Substitutions in a minibinder against a dephospho-CoA kinase

The surface covered by the binder was formed by two helical stretches, one near each end of the target chain, and a loop following the first. It combined nonpolar side chains with acidic and basic ones. The target was a GTP-dependent dephospho-CoA kinase, or possibly one domain of it, from an unclassified member of Candidatus Hadarchaeia, and the binder was a helical protein of 65 residues.

Target sequence: MLELPEEVRPLLKRPLGQLFPNVAAAIERLRQLHPSRLIAVGDVVTADLLEAGLRPDVAVVDMKVMRLPVDEKTKRAVEAFEATVVRVKNQAGSITPELREALEAAKPPLKIVVEGEEDLATLPAVLSAPLGSAVVYGQPGEGLVLVEVTEPKRREFEMLLKQFKTSR

Starting binder sequence: MMTLREARERLEKMERHGADPSIAYLLLRLMFRRGKKRGESDEIPFDEEIQEFFAEWFREHLPAQ

Computed backbone of the complex, before any changes:
Amino acid sequence: MLELPEEVRPLLKRPLGQLFPNVAAAIERLRQLHPSRLIAVGDVVTADLLEAGLRPDVAVVDMKVMRLPVDEKTKRAVEAFEATVVRVKNQAGSITPELREALEAAKPPLKIVVEGEEDLATLPAVLSAPLGSAVVYGQPGEGLVLVEVTEPKRREFEMLLKQFKTSR
Amino acid sequence: MMTLREARERLEKMERHGADPSIAYLLLRLMFRRGKKRGESDEIPFDEEIQEFFAEWFREHLPAQ
């Protein structure tokens, strides 16, 4: 299991790819890319993609956005997304073997439902995805981030993961 | 072997020429903070794994256009 050290956490607060204010701003770029695999991390970004007519090949969600009335629309969109469902455990601040294995073995369309937190799933998603894939996630208060999966980007994410602590 | 100072200088040059070194900068800043906690100068060479990372990163992003 990989655990995020507190010294690394602030570095992940900046976008790890291209920042867009919302899905609408990112749609043209996503269409131009014709990604070999589109991976969405987070309930809101998944719902926003679906509302815009873009169906992710893999969605990583926790299904916990339920505290506000607007969150009900997000929940309904994610629930209505037709895909194979795989459930994994992933506690906050970690990347569990279950989460990594589910992403590595992904057979689209796939919905990975995380018990715990899915925030760090972008890292193994980039590392497991075929070259030419796009990984999108929400940047709180700023919008949506798009990571194009290239060889250089993979090496950057590999080195970033190496800064995590290995437990067990 | 490349030092933290040398890596920073190269990344700054590439950024001025339009390269986006963002994750490389994050890693460099992390290495600098760890070195300061240990009382290390930024003139000390990176360990071999980090040295190989930056060497490859610069190769992939040069020339930056």

All structures and effects on binding were computed, and none was measured. Each design was made by substitution in the best binder so far, called the parent, and compared with it.

1. R10Q was predicted to strengthen binding. The starting binder had no reliable placement on the target, and Q10, in the binder's first helix, made no lasting contact with it. Any benefit of removing this positive charge was therefore presumably indirect. This design became the parent.

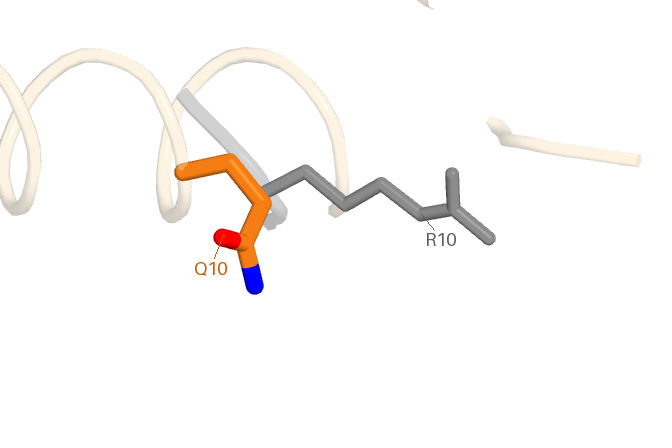
The R10Q site, with no target residue near enough to draw; close-ups show old side chains in gray, new ones in orange and target residues in blue. Here and below, any dashes link polar atoms that lie close in one sampled model; only those that persist from model to model count as bonds in the text.

2. With L30S, predicted binding was much weaker. L30, in the binder's second helix, had rested against target E7, V8 and Q163, bridging the two helical stretches. The serine variant could not be placed with confidence, probably because a small polar side chain could not supply that nonpolar packing.

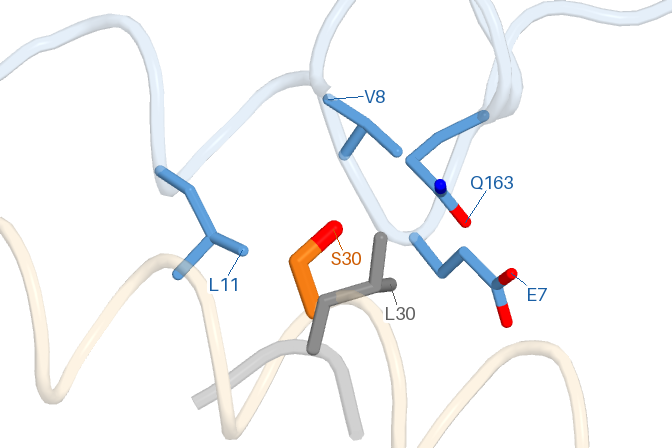
L30S, overlaid on the parent's pose, beside target E7, V8, L11 and Q163.

3. L30V with E60W ranked about level with the parent, which was retained. Valine kept target V8 and Q163 but lost E7. In the binder's third helix, W60 exchanged a salt bridge to target R155 for packing on E151, while still touching P152. Binder L27 and R34 gained contacts and binder D20 lost a salt bridge, so gains and losses may have cancelled.

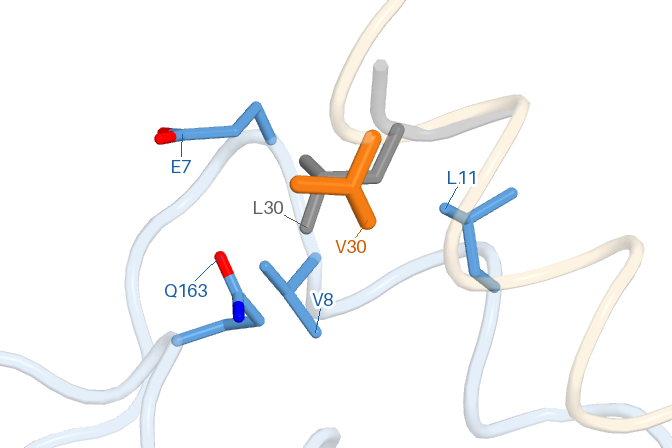
L30V near target E7, V8, L11 and Q163.

4. M31F with E60D was predicted to bind far better. M31 had only grazed target Q163, whereas the phenylalanine ring lay against both M159 and Q163, and nearby binder L27 gained target L160. The shorter D60 lost the salt bridge to target R155 and scarcely reached P152. Added nonpolar packing seemed the likelier cause, although the substitutions were not separated. Both were carried forward.

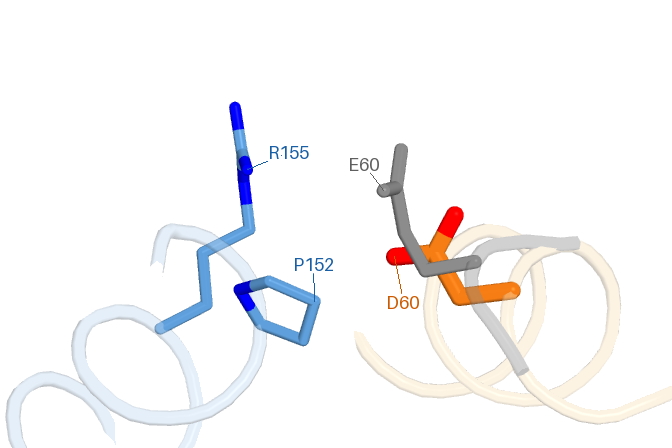
E60D beside target P152 and R155.

5. A24T with L26F ranked much worse. In the binder's second helix, T24 kept the backbone hydrogen bond to target E156 and added another hydrogen bond to it. F26 still touched target L11 but contacted V8 in place of R14. The ring may have fitted poorly, or the branched threonine may have strained the helix; the extra hydrogen bond did not rescue the pair.

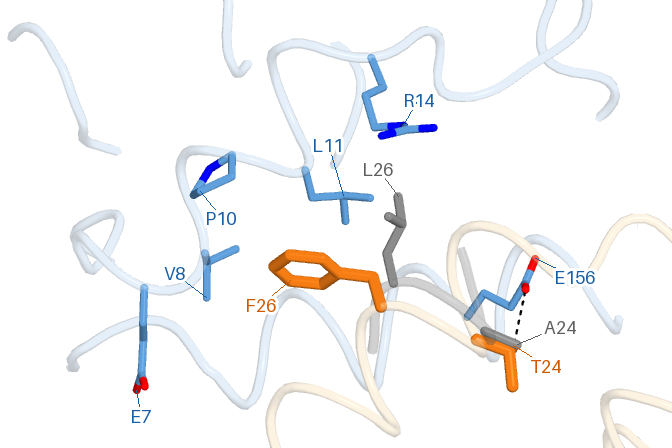
A24T and L26F among target V8, L11, R14 and E156.

6. Predicted affinity was far lower for L27M with F31M. L27 had packed against target L11, M159 and L160; methionine kept only M159 of these and added Q163. Returning binder position 31 to methionine lost target M159 and left a glancing contact with Q163. Both flexible side chains thus gave up nonpolar contacts, which plausibly explained the decline.

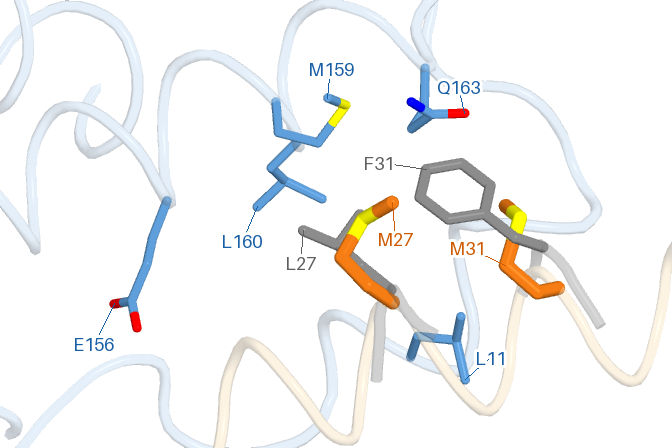
L27M and F31M facing target L11, M159, L160 and Q163.

7. P21L with S22T was predicted to weaken binding greatly. P21, in the loop before the binder's second helix, had leaned on target R14, whereas leucine found no stable partner. Position 22 traded a marginal contact with target E156 for one with P15. Proline restricts the backbone, so its removal may also have loosened the entry into the helix.

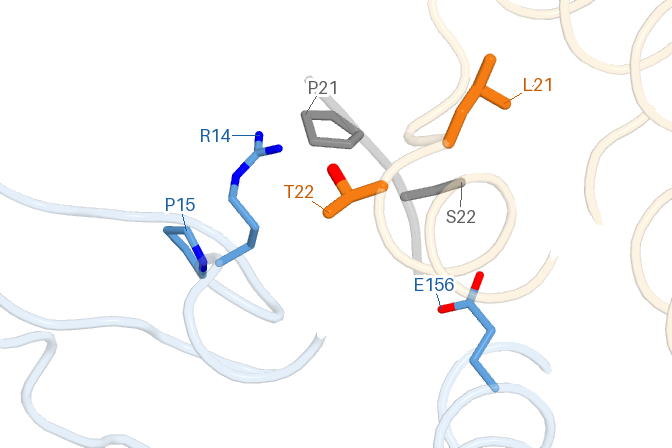
P21L and S22T near target R14, P15 and E156.

8. L26I with E56Q ranked better and became the parent. Isoleucine kept leucine's contacts with target L11 and R14, and binder R29 came to rest on target L11. Q56, in the third helix, still lay along target R155 but no longer formed a salt bridge. That ion pair was evidently dispensable here, although the contacts did not clearly explain the gain.

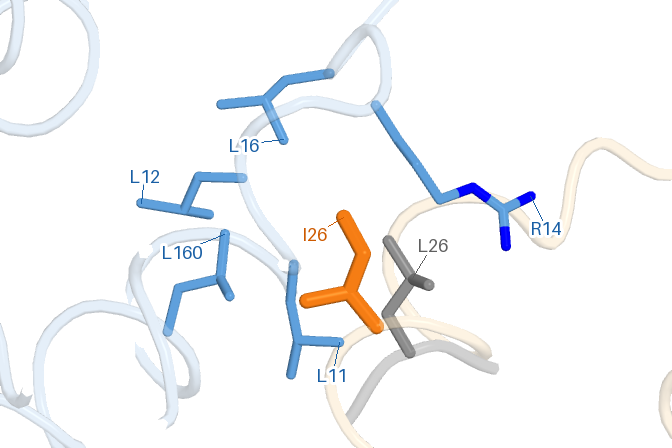
L26I beside target L11, R14 and L16.

9. L30F with R34M was predicted to bind much worse. The ring at position 30 missed target L11, which leucine reached in this parent. One turn along the helix, R34 had packed against target E7, formed a salt bridge with it and hydrogen-bonded to Q163. Methionine, lacking arginine's charge and hydrogen-bond donors, only brushed E7. Either loss could have been responsible.

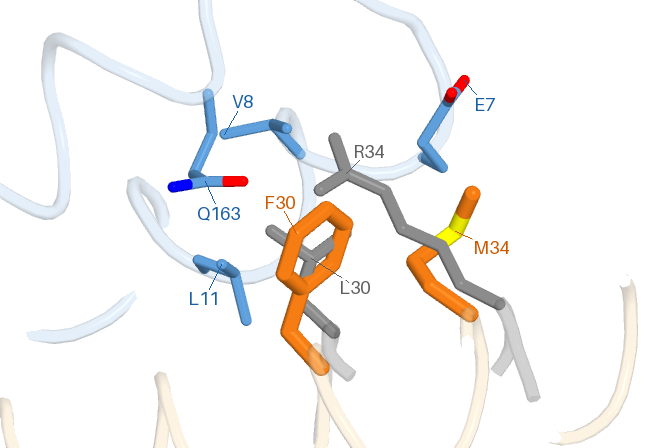
L30F and R34M opposite target E7, V8, L11 and Q163.

10. For E49K with D60W, predicted binding was far weaker. E49, in the third helix, had packed on target M159 and paired with K162; lysine lost the salt bridge and most of the packing. In this parent D60 formed a salt bridge with target R155, which W60 replaced with packing on E151, P152 and R155. Design 3 had tolerated W60 in another background, so the charge reversal was the stronger suspect.

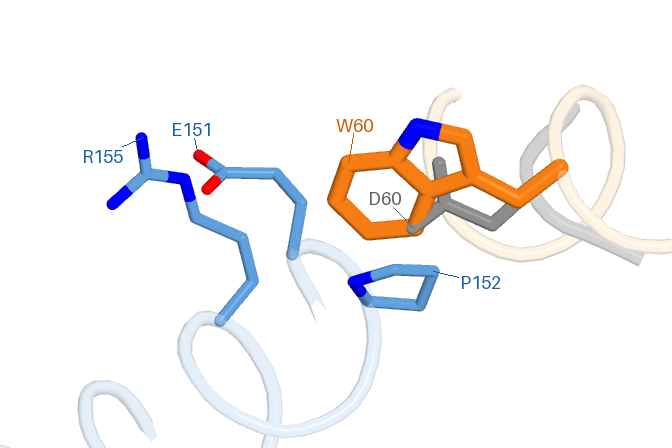
D60W against target E151, P152 and R155.

11. I23V lowered predicted affinity. Near the start of the second helix, I23 had contacted target L16, E156 and F157. Valine, one carbon smaller, kept the first two but fell short of F157. As the only substitution, it suggested that reaching this aromatic residue mattered.

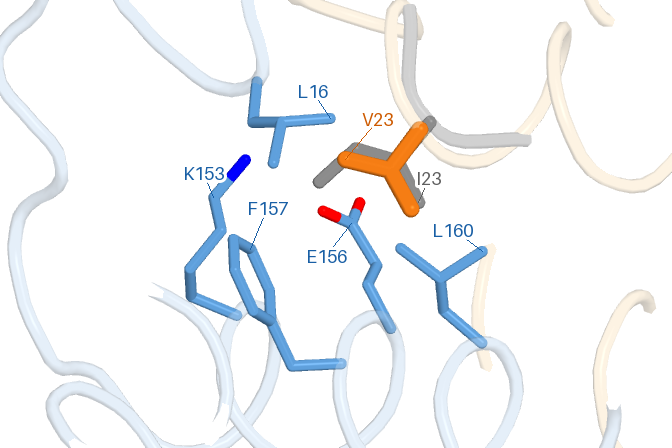
I23V next to target L16, E156 and F157.

12. L30R with F53E ranked far worse. L30 had been seated against target E7, V8, L11 and Q163, and F53, in the third helix, against E156 and M159. The variant had no dependable pose. Charging two nonpolar contact residues probably made them costly to bury, and E53 may also have been repelled by target E156.

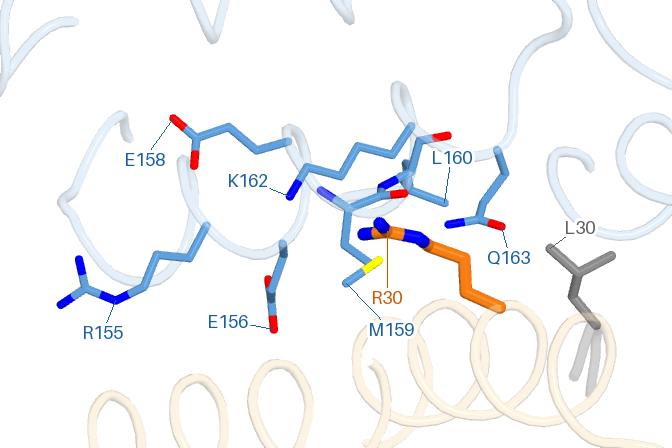
L30R, overlaid on the parent's pose, with target M159, L160 and Q163 among the residues drawn.

13. I26V with L27W was predicted to bind far worse. In the parent, I26 touched target L11 and R14, and L27 touched M159 and L160. No trustworthy arrangement emerged for the variant. Tryptophan may have been too bulky for a site suited to leucine, although the smaller valine could have contributed.

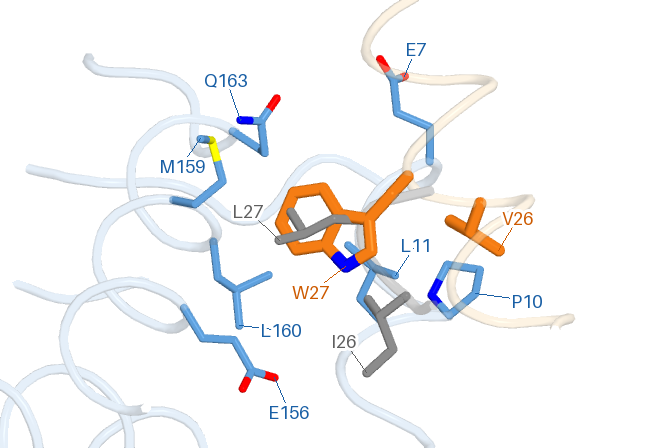
I26V and L27W near target L11, M159 and L160.

14. I26V with K37D was predicted to weaken binding. V26 held target L11 but lost R14. Further along the second helix, K37 had formed a salt bridge with target E7, and aspartate put a like charge there instead, probably unfavorably, although binder R33 gained a hydrogen bond to E7's backbone. This milder decline with the same valine pointed to W27 as the main problem in design 13.

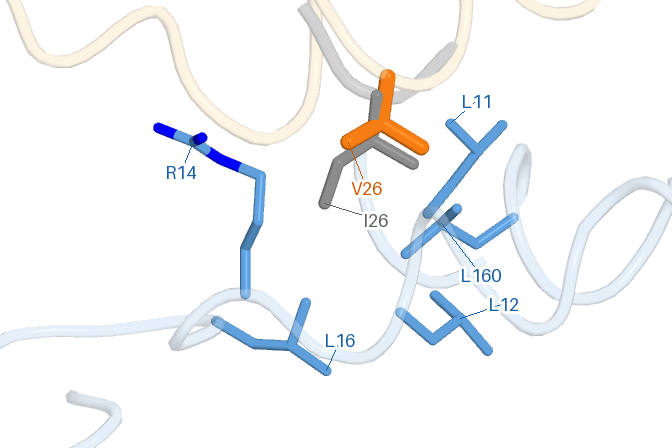
I26V beside target L11, R14 and L16.

15. W57F alone gave much lower predicted affinity. W57, in the third helix, had both packed against target E156 and hydrogen-bonded to it. Phenylalanine kept the packing but lacked the indole NH, and a new hydrogen bond from binder H61 to E156 did not compensate. Binder I23 and F31 also lost target L16 and M159, respectively, suggesting that tryptophan helped position the wider interface.

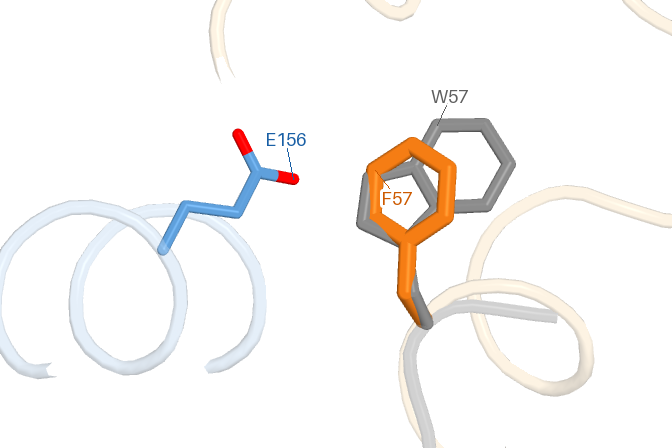
W57F beside target E156.

16. Q51N with R59A was predicted to bind better. Neither of these third-helix positions touched the target consistently, before or after, and binder E49 lost its packing on target M159. The contacts did not account for the improvement. Both substitutions were kept.

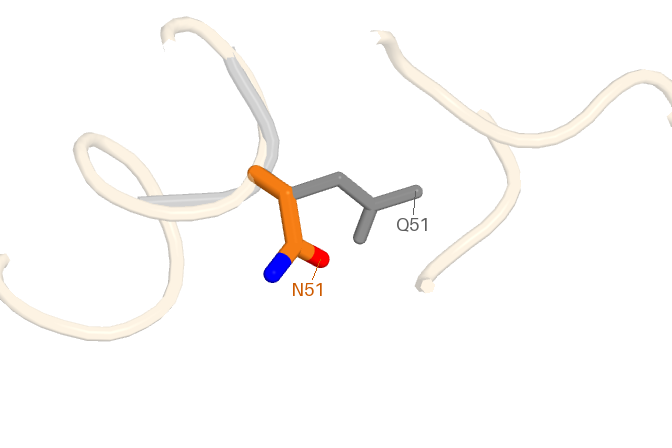
The Q51N site, with no target residue close enough to be shown.

Design 16 was the best overall. It carried R10Q, L26I, M31F, Q51N, E56Q, R59A and E60D, had a confidently modelled interface and ranked far better than the starting binder.

Final binder sequence: MMTLREAREQLEKMERHGADPSIAYILLRLFFRRGKKRGESDEIPFDEEINEFFAQWFADHLPAQ

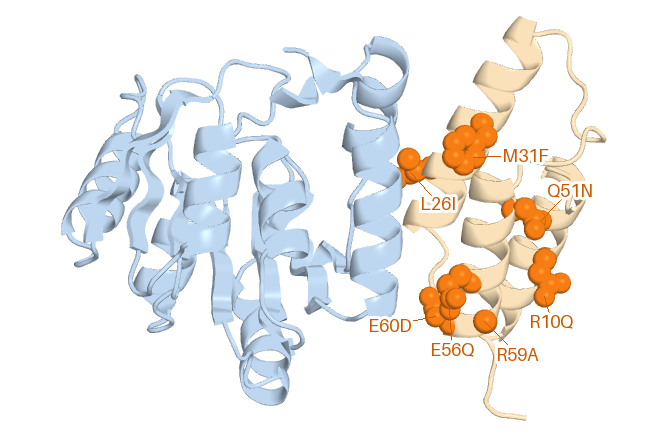
The final complex, with the target in pale blue, the binder in pale orange and side chains that differ from the start as orange spheres.

The predictions favored a nonpolar face on the binder's second helix: I23 reaching target L16, F157 and L160, I26 on L11, L27 on M159 and L160, L30 on V8 and L11, and F31 on Q163. From the binder's third helix, F53 covered target E156 and M159, while W57 supplied both a large ring and a hydrogen bond to E156. Around this core, the favored designs kept complementary charges, with binder R34 and K37 facing target E7, binder E49 facing K162 and binder D60 facing R155. Binder position 56 needed no charge.

The predictions argued against serine at binder position 30, valine at 23 and phenylalanine at 57. With less certainty, because the substitutions came in pairs, they also disfavored charges at 30 and 53, aromatic rings at 26, 27 and 30, methionine at 27, 31 and 34, charge reversal at 37 and 49, and loss of P21.